# Substitutions in a minibinder against a DUF4430 domain-containing protein

The target was a DUF4430 domain-containing protein from Hadesarchaea archaeon.

Target sequence: MIVAIAAAAAYQLGYTFGATEQIAGSVSICIIDIGTEENTVLKDENVKISEKTSVFKMLQRIADVEYQEYPGVGVYVTSIDNKAATESKWWIYQVNGVYPNVAADKYIVTDGDNIVWKYTSEWPTF

Starting minibinder, the first reference: SLYIEVTAPAENSLELFKELREEVLKIKDEEARRNLLFLVMNMYQVFPGAEDDSYVEHDITTKKGSYTLELELKDGVKTAKIYENN

The two are predicted to dock like this:
Amino acid sequence: MIVAIAAAAAYQLGYTFGATEQIAGSVSICIIDIGTEENTVLKDENVKISEKTSVFKMLQRIADVEYQEYPGVGVYVTSIDNKAATESKWWIYQVNGVYPNVAADKYIVTDGDNIVWKYTSEWPTF
Amino acid sequence: SLYIEVTAPAENSLELFKELREEVLKIKDEEARRNLLFLVMNMYQVFPGAEDDSYVEHDITTKKGSYTLELELKDGVKTAKIYENN
Repeated sequence: MIVAIAAAAAYQLGYTFGATEQIAGSVSICIIDIGTEENTVLKDENVKISEKTSVFKMLQRIADVEYQEYPGVGVYVTSIDNKAATESKWWIYQVNGVYPNVAADKYIVTDGDNIVWKYTSEWPTF
Repeated sequence: SLYIEVTAPAENSLELFKELREEVLKIKDEEARRNLLFLVMNMYQVFPGAEDDSYVEHDITTKKGSYTLELELKDGVKTAKIYENN
């Protein structure tokens, strides 16, 4: 399964420059169901950034998201596009191949970030 | 009443949270089990990065009861507790 390559090419084409315009930023977001034999890409999008925003808000722009909020910590995503976490599979996210030690609403994205949401039984390593 | 306690060196955080999750899966109250599983996974993501002594406490209330999760990092040892409140 090839997820991020097409998104990276689209980012290069999406930049604009002008005397009165800010450089437009963008991120790639891939949503993947991790299986035992193969992975299934559920969604793969390039999304423009026009203001500071979080991984969580970017996900909400492209999918129907359910979540719980824990005071002092942030949000935990419990469902994406009606695919809910179960006792055997749950949602985790990576940015640029790394599992952040912060809730998705506390991670502020930057131009060129590659975000991957995984529906998985694997435990992230930090 | 429910009482779960798991202790591990801070560097074995993955093993601690896997054990904690296995104990949560034994809880009979389905609503409590589901909410505590979410909380355990969230804490695994955000708590393991602490190098300094730390303490957090979160309460879960269901139709059948109230539960507390406590997480402590002290002197390089992580302790997780889940217990039912009366």

Nothing was measured in the lab, so every structure and every effect described here is a computed prediction.

1. Changing Gly49 to Asn, in a binder loop, was predicted to be harmless. The glycine had no stable contact with the target, and the asparagine only grazed the target's Phe126. The position seemed too peripheral for a small polar side chain to matter, and the reference was kept.

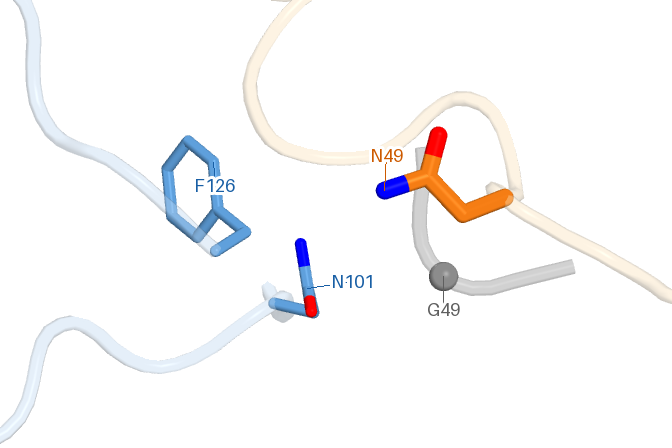
Binder Gly49 to Asn near target Asn101 and Phe126, with the old residue in gray, the new one in orange and the target's residues in blue. Each close-up shows one of several predicted models, with close polar atoms joined by dashes; the text follows the consensus of the predictions, so the two can differ.

2. Replacing Gln45 with Leu, in the binder's second helix, gave a large predicted loss. The glutamine had hydrogen-bonded to the backbone of target Pro100 and Val102, its own backbone had bonded to Asn101, and it had rested on Phe126. Leucine lay against Ile92, Pro124 and Phe126 with none of those bonds. Hydrophobic contact was evidently a poor exchange for an amide that could satisfy the backbone of this target loop.

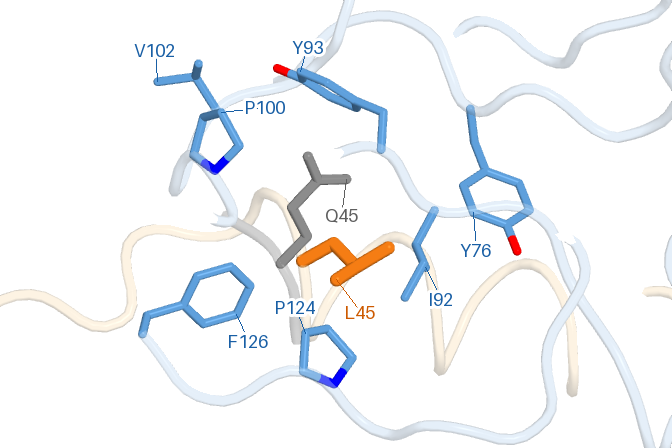
Binder Gln45 to Leu, with target residues including Ile92, Pro100, Val102, Pro124 and Phe126.

3. Leu39 to Val, also in the second helix, left predicted affinity about where it was. Both side chains leaned on the target's Tyr70, so the shorter one apparently reached the ring well enough. The reference retained leucine.

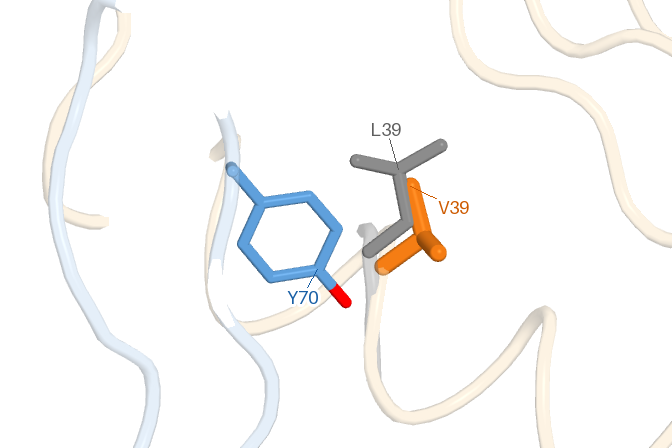
Binder Leu39 to Val beside target Tyr70.

4. With Met41 changed to Leu in the second helix, predicted affinity was higher, and this mutant became the reference. Both residues sat against the target's Tyr76, Trp90 and Trp123, so the contacts alone did not explain the gain. Leucine has fewer rotatable bonds than methionine and may have fitted this aromatic cluster more snugly.

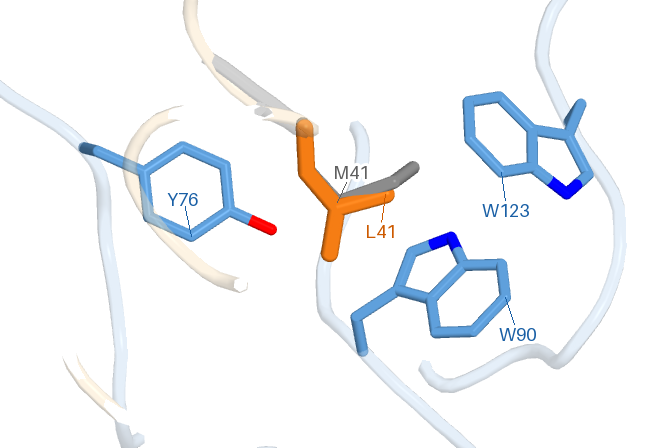
Binder Met41 to Leu among target Tyr76, Trp90 and Trp123.

5. Asn35 to Met, earlier in the same helix, was predicted to be harmful and was dropped. The asparagine had hydrogen-bonded to the target's Gln68, whereas methionine merely brushed Tyr70. The likely cost was giving up a polar interaction for almost no packing in return.

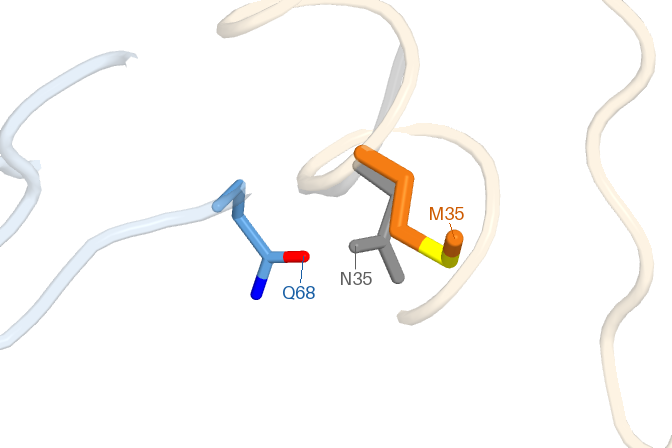
Binder Asn35 to Met near target Gln68.

6. Substituting Tyr44 with Gln, in the second helix, caused a large predicted loss. The tyrosine had lain against Trp123, Pro124 and Phe126 at the target's C-terminal end and hydrogen-bonded to the Pro124 backbone. Glutamine kept only the Phe126 contact, and the binder docked in a different pose. The hold on Trp123 and Pro124 therefore seemed to help position the whole binder.

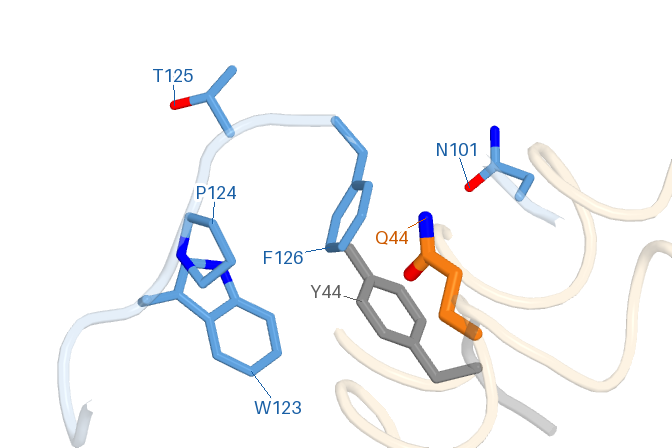
Binder Tyr44 to Gln, with target Asn101, Trp123, Pro124, Thr125 and Phe126.

7. For Tyr44 to Glu, predicted affinity was far lower. Glutamate touched the target's Phe126 and made a backbone hydrogen bond to Asn101, but let go of Trp123 and Pro124. The binder shifted, and its first-helix residues Leu14, Phe17 and Lys18 all came off Trp123. New contacts from binder Leu37 to Trp123, and from binder Phe38 to Thr86 and Glu87, did not compensate. A carboxylate cannot ordinarily donate a hydrogen bond to a backbone carbonyl, which may have contributed. Tyrosine stayed in the reference.

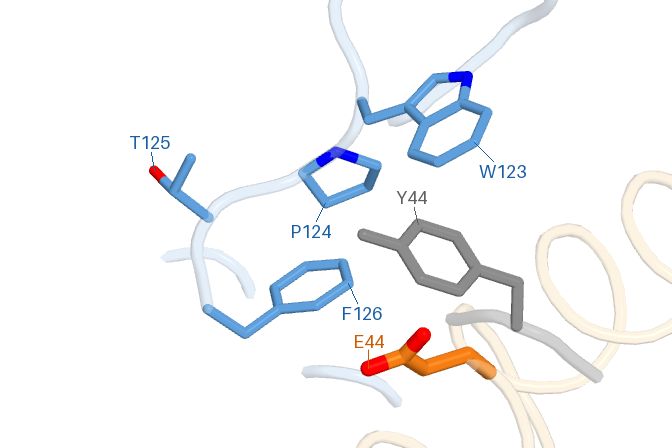
Binder Tyr44 to Glu beside target Trp123, Pro124, Thr125 and Phe126.

8. Pro48 to Tyr, in the loop after the binder's second helix, produced a predicted loss and was not kept. Proline had rested on the target's Asn101, while tyrosine lay on Phe126 instead. Binder His58 picked up a contact with target Pro71, but binder Gln45 lost its backbone bond to Asn101. The rigid proline may have been holding the end of the helix in register with the target loop.

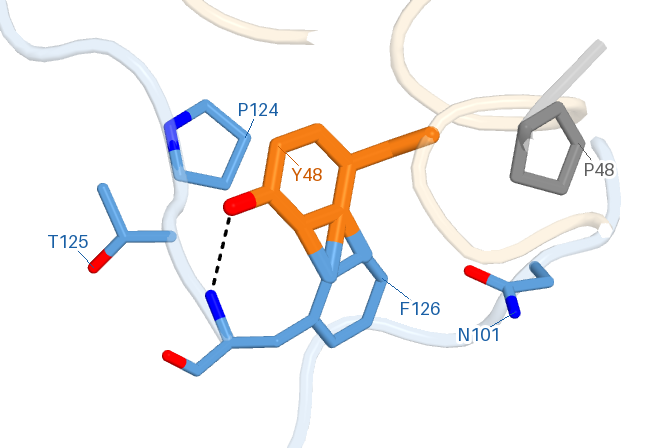
Binder Pro48 to Tyr, with target Asn101, Pro124, Thr125 and Phe126.

9. Changing Phe38 to Ile in the second helix was predicted to be very harmful. Phenylalanine had covered the target's Tyr76, Thr78 and Ala85, but isoleucine hardly reached Tyr76. Although binder Met43 gained a contact with Tyr70, binder Leu41 came off Tyr76, Asn35 lost its bond to target Gln68, and Gln45 lost its bond to the target's Pro100 backbone. The β-branched side chain may have seated the helix poorly against the target's strands, with effects along its length.

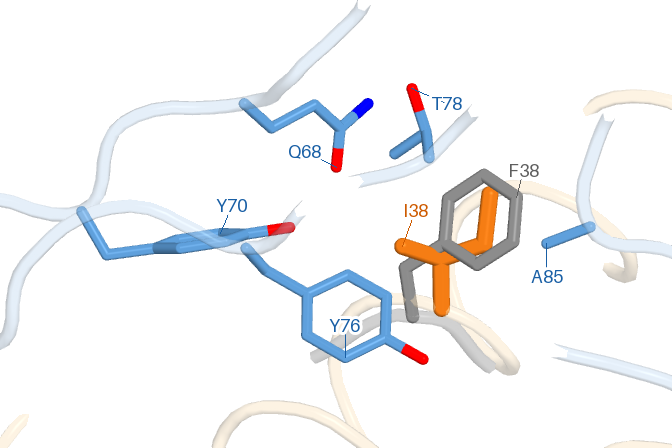
Binder Phe38 to Ile, with target Gln68, Tyr70, Tyr76, Thr78 and Ala85.

10. Asn42 to Leu, a turn further along that helix, brought a predicted gain and was carried forward with Leu41 as the new reference. Asparagine had sat against the target's Tyr70 and Tyr76 without a hydrogen bond. Leucine kept both contacts and added Val73 and Ala103, suggesting that it filled a hydrophobic hollow that had suited an amide poorly. Binder Asn35 also changed partners, leaving Gln68 to rest against Tyr70 and hydrogen-bond with it.

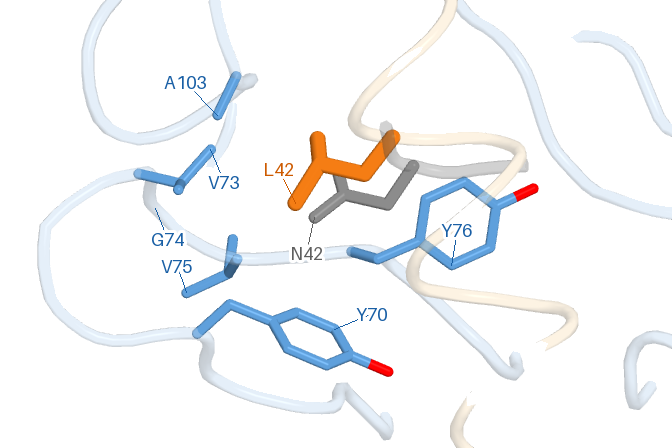
Binder Asn42 to Leu, with target residues including Tyr70, Val73, Tyr76 and Ala103.

11. Phe38 to Pro was predicted to be harmless, a surprise for a proline in a helix. It kept the contacts with target Tyr76 and Thr78, trading Ala85 for Tyr70. Binder Arg33 lost its salt bridge to target Glu87, and binder Asn35 lost some of its hold on Tyr70, with no net penalty. An aromatic ring was apparently unnecessary as long as the residue still met Tyr76 and Thr78, which isoleucine had failed to do in the earlier background. The reference was unchanged.

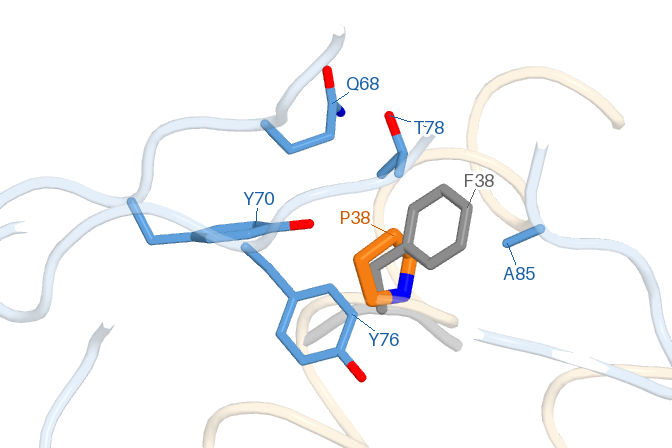
Binder Phe38 to Pro, with target Gln68, Tyr70, Tyr76, Thr78 and Ala85.

12. Phe38 to Tyr made no appreciable difference to predicted affinity. Tyrosine stayed on the target's Tyr76 and Thr78 but not Ala85, and a backbone hydrogen bond from binder Leu39 to target Tyr70 disappeared. This again pointed to Tyr76 and Thr78 as the partners that mattered. The added hydroxyl offered no evident advantage, so phenylalanine remained.

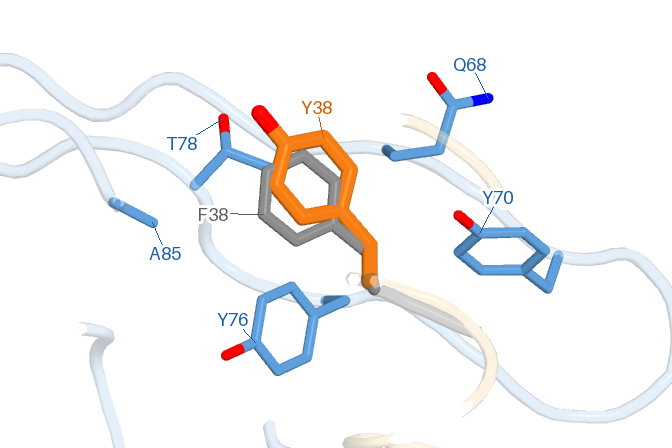
Binder Phe38 to Tyr, with target Gln68, Tyr70, Tyr76, Thr78 and Ala85.

13. Replacing Tyr44 with Asn was predicted to be neutral, and the reference stood. Asparagine gave up the packing on target Pro124 and Phe126, yet kept the Trp123 contact and the hydrogen bond to the Pro124 backbone. Glutamine and glutamate had lost both of these, so they may have mattered more than the ring itself. Those mutants lacked Leu42, however, which could also have made this background more forgiving.

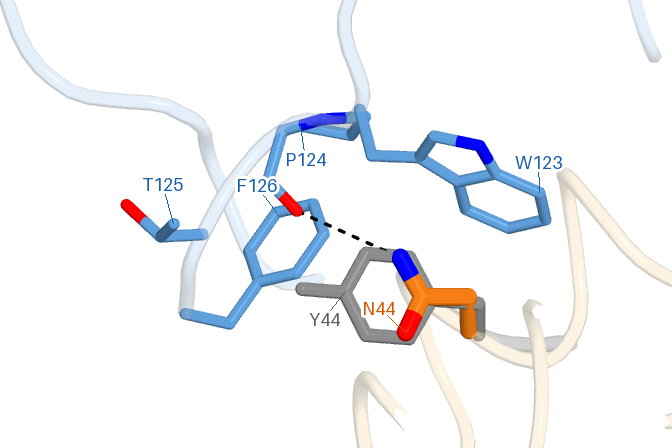
Binder Tyr44 to Asn beside target Trp123, Pro124, Thr125 and Phe126.

14. His58 to Asn, in the binder's second strand, gave neither a predicted gain nor a loss and was not adopted. Both residues only skimmed the target's Pro71 and Val73, as expected at the rim of an interface. Binder Leu39 lost its backbone bond to Tyr70 and binder Gln45 its packing on Asn101, at no apparent cost.

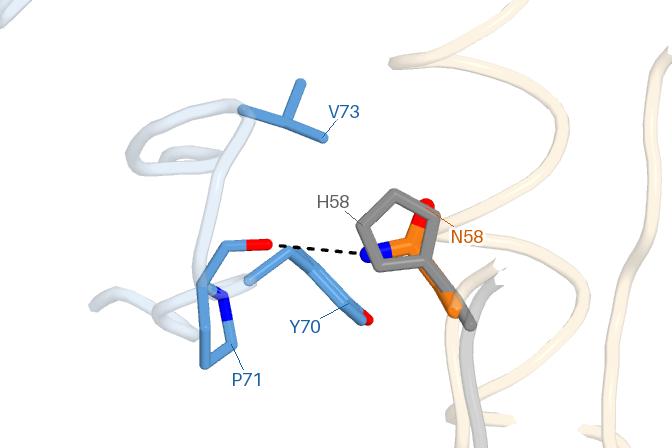
Binder His58 to Asn near target Tyr70, Pro71 and Val73.

15. Phe47 to Tyr, in the loop following the second helix, was predicted to be helpful and joined Leu41 and Leu42 in the reference. Neither ring made lasting contact with the target, so the effect was presumably indirect. The neighboring Pro48 settled against target Asn101 and Phe126, while binder Leu39 lost its backbone bond to Tyr70 and binder Gln45 its packing on Asn101. The hydroxyl may have favored a loop conformation that presented the proline better.

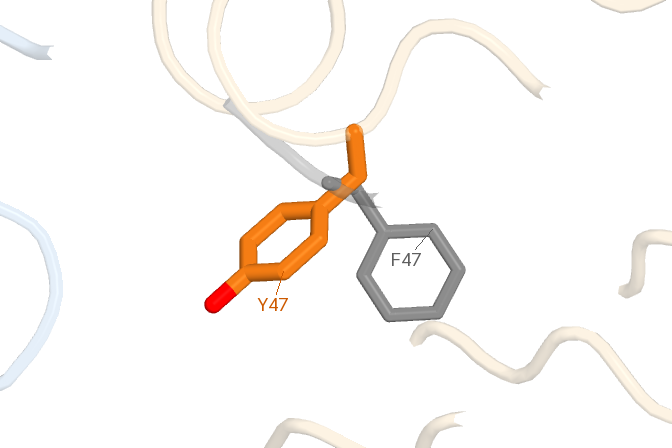
Binder Phe47 to Tyr, with no target residue close enough to be drawn.

16. When Leu41 was changed to Ile, predicted affinity was lower, so leucine stayed. Isoleucine still met the target's Tyr76 and Trp90 but missed Trp123, which both methionine and leucine had reached. Binder Val46 gained a contact with Asn101, but Gln45 lost its backbone bond to that target residue, and Pro48 came off Asn101 and Phe126. Since the two isomers are similarly hydrophobic, shape was the likely cause.

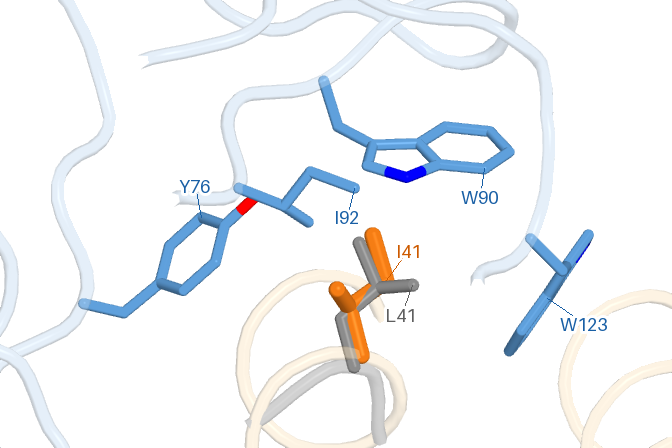
Binder Leu41 to Ile among target Tyr76, Trp90, Ile92 and Trp123.

17. Lys18 to Arg, in the binder's first helix, led to a predicted loss and was discarded. Both side chains lay on the target's Trp123, a reasonable partner for either long cation, so the local contacts offered no explanation. Further away, binder Pro48 again left Asn101 and Phe126 while binder Val46 met Asn101, hinting at a small change in how the binder sat.

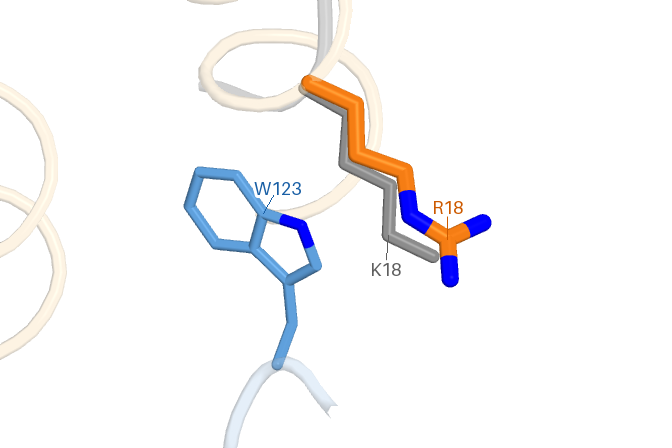
Binder Lys18 to Arg against target Trp123.

18. Leu42 to Phe was predicted to be harmful, and the reference kept leucine. The ring touched target Tyr70, Val73, Tyr76 and Ala103, as leucine had, and reached Gly74 and Val75 as well. Binder Asn35, however, lost its bonds and packing with Tyr70 and returned to Gln68. Despite touching more of the target, phenylalanine was probably too bulky for the hollow.

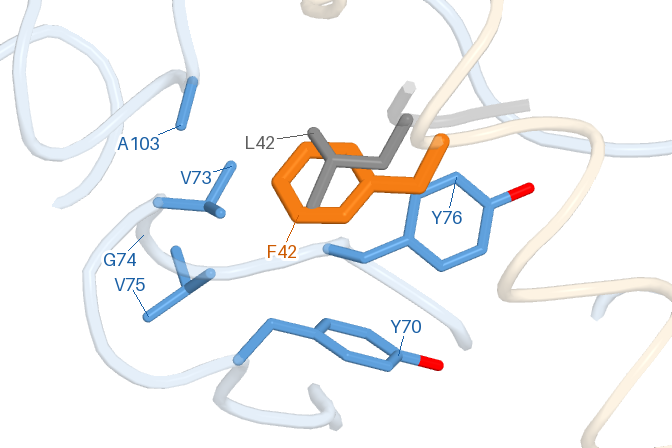
Binder Leu42 to Phe, with target Tyr70, Val73, Gly74, Val75, Tyr76 and Ala103.

The best design combined Met41 to Leu, Asn42 to Leu and Phe47 to Tyr. Its predicted affinity was far higher than that of the starting design, and its interface was modelled with confidence.

Final sequence: SLYIEVTAPAENSLELFKELREEVLKIKDEEARRNLLFLVLLMYQVYPGAEDDSYVEHDITTKKGSYTLELELKDGVKTAKIYENN

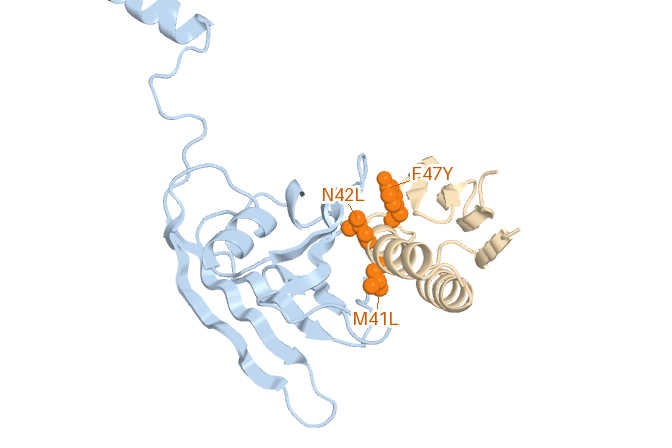
The final complex, with the target in pale blue, the binder in pale orange and the side chains that differ from the start as orange spheres.

Overall, the predictions favored a binder whose second helix carried the interface, with a hydrophobic center and hydrogen bonds to the target's loop backbone. Leucine was the best residue tried at binder position 41, against target Tyr76, Trp90 and Trp123, and at 42, among Tyr70, Val73, Tyr76 and Ala103. Position 38 accepted Phe, Tyr or Pro, all of which met target Tyr76 and Thr78. Position 44 accepted Tyr or Asn, which touched target Trp123 and bonded to the Pro124 backbone. Position 45 favored glutamine, bonded to the backbone of target Pro100 and Val102.

Around that core, the predictions preferred binder Asn35 near target Gln68 and Tyr70, Lys18 on Trp123, and Tyr47 followed by Pro48 in the loop. Binder positions 39, 49 and 58 tolerated the modest changes tried. The substitutions to avoid were β-branched isoleucine at 38 or 41, a bulky ring at 42 or 48, Gln or Glu at 44, Arg at 18, and hydrophobic replacements for the hydrogen-bonding amides at 35 and 45.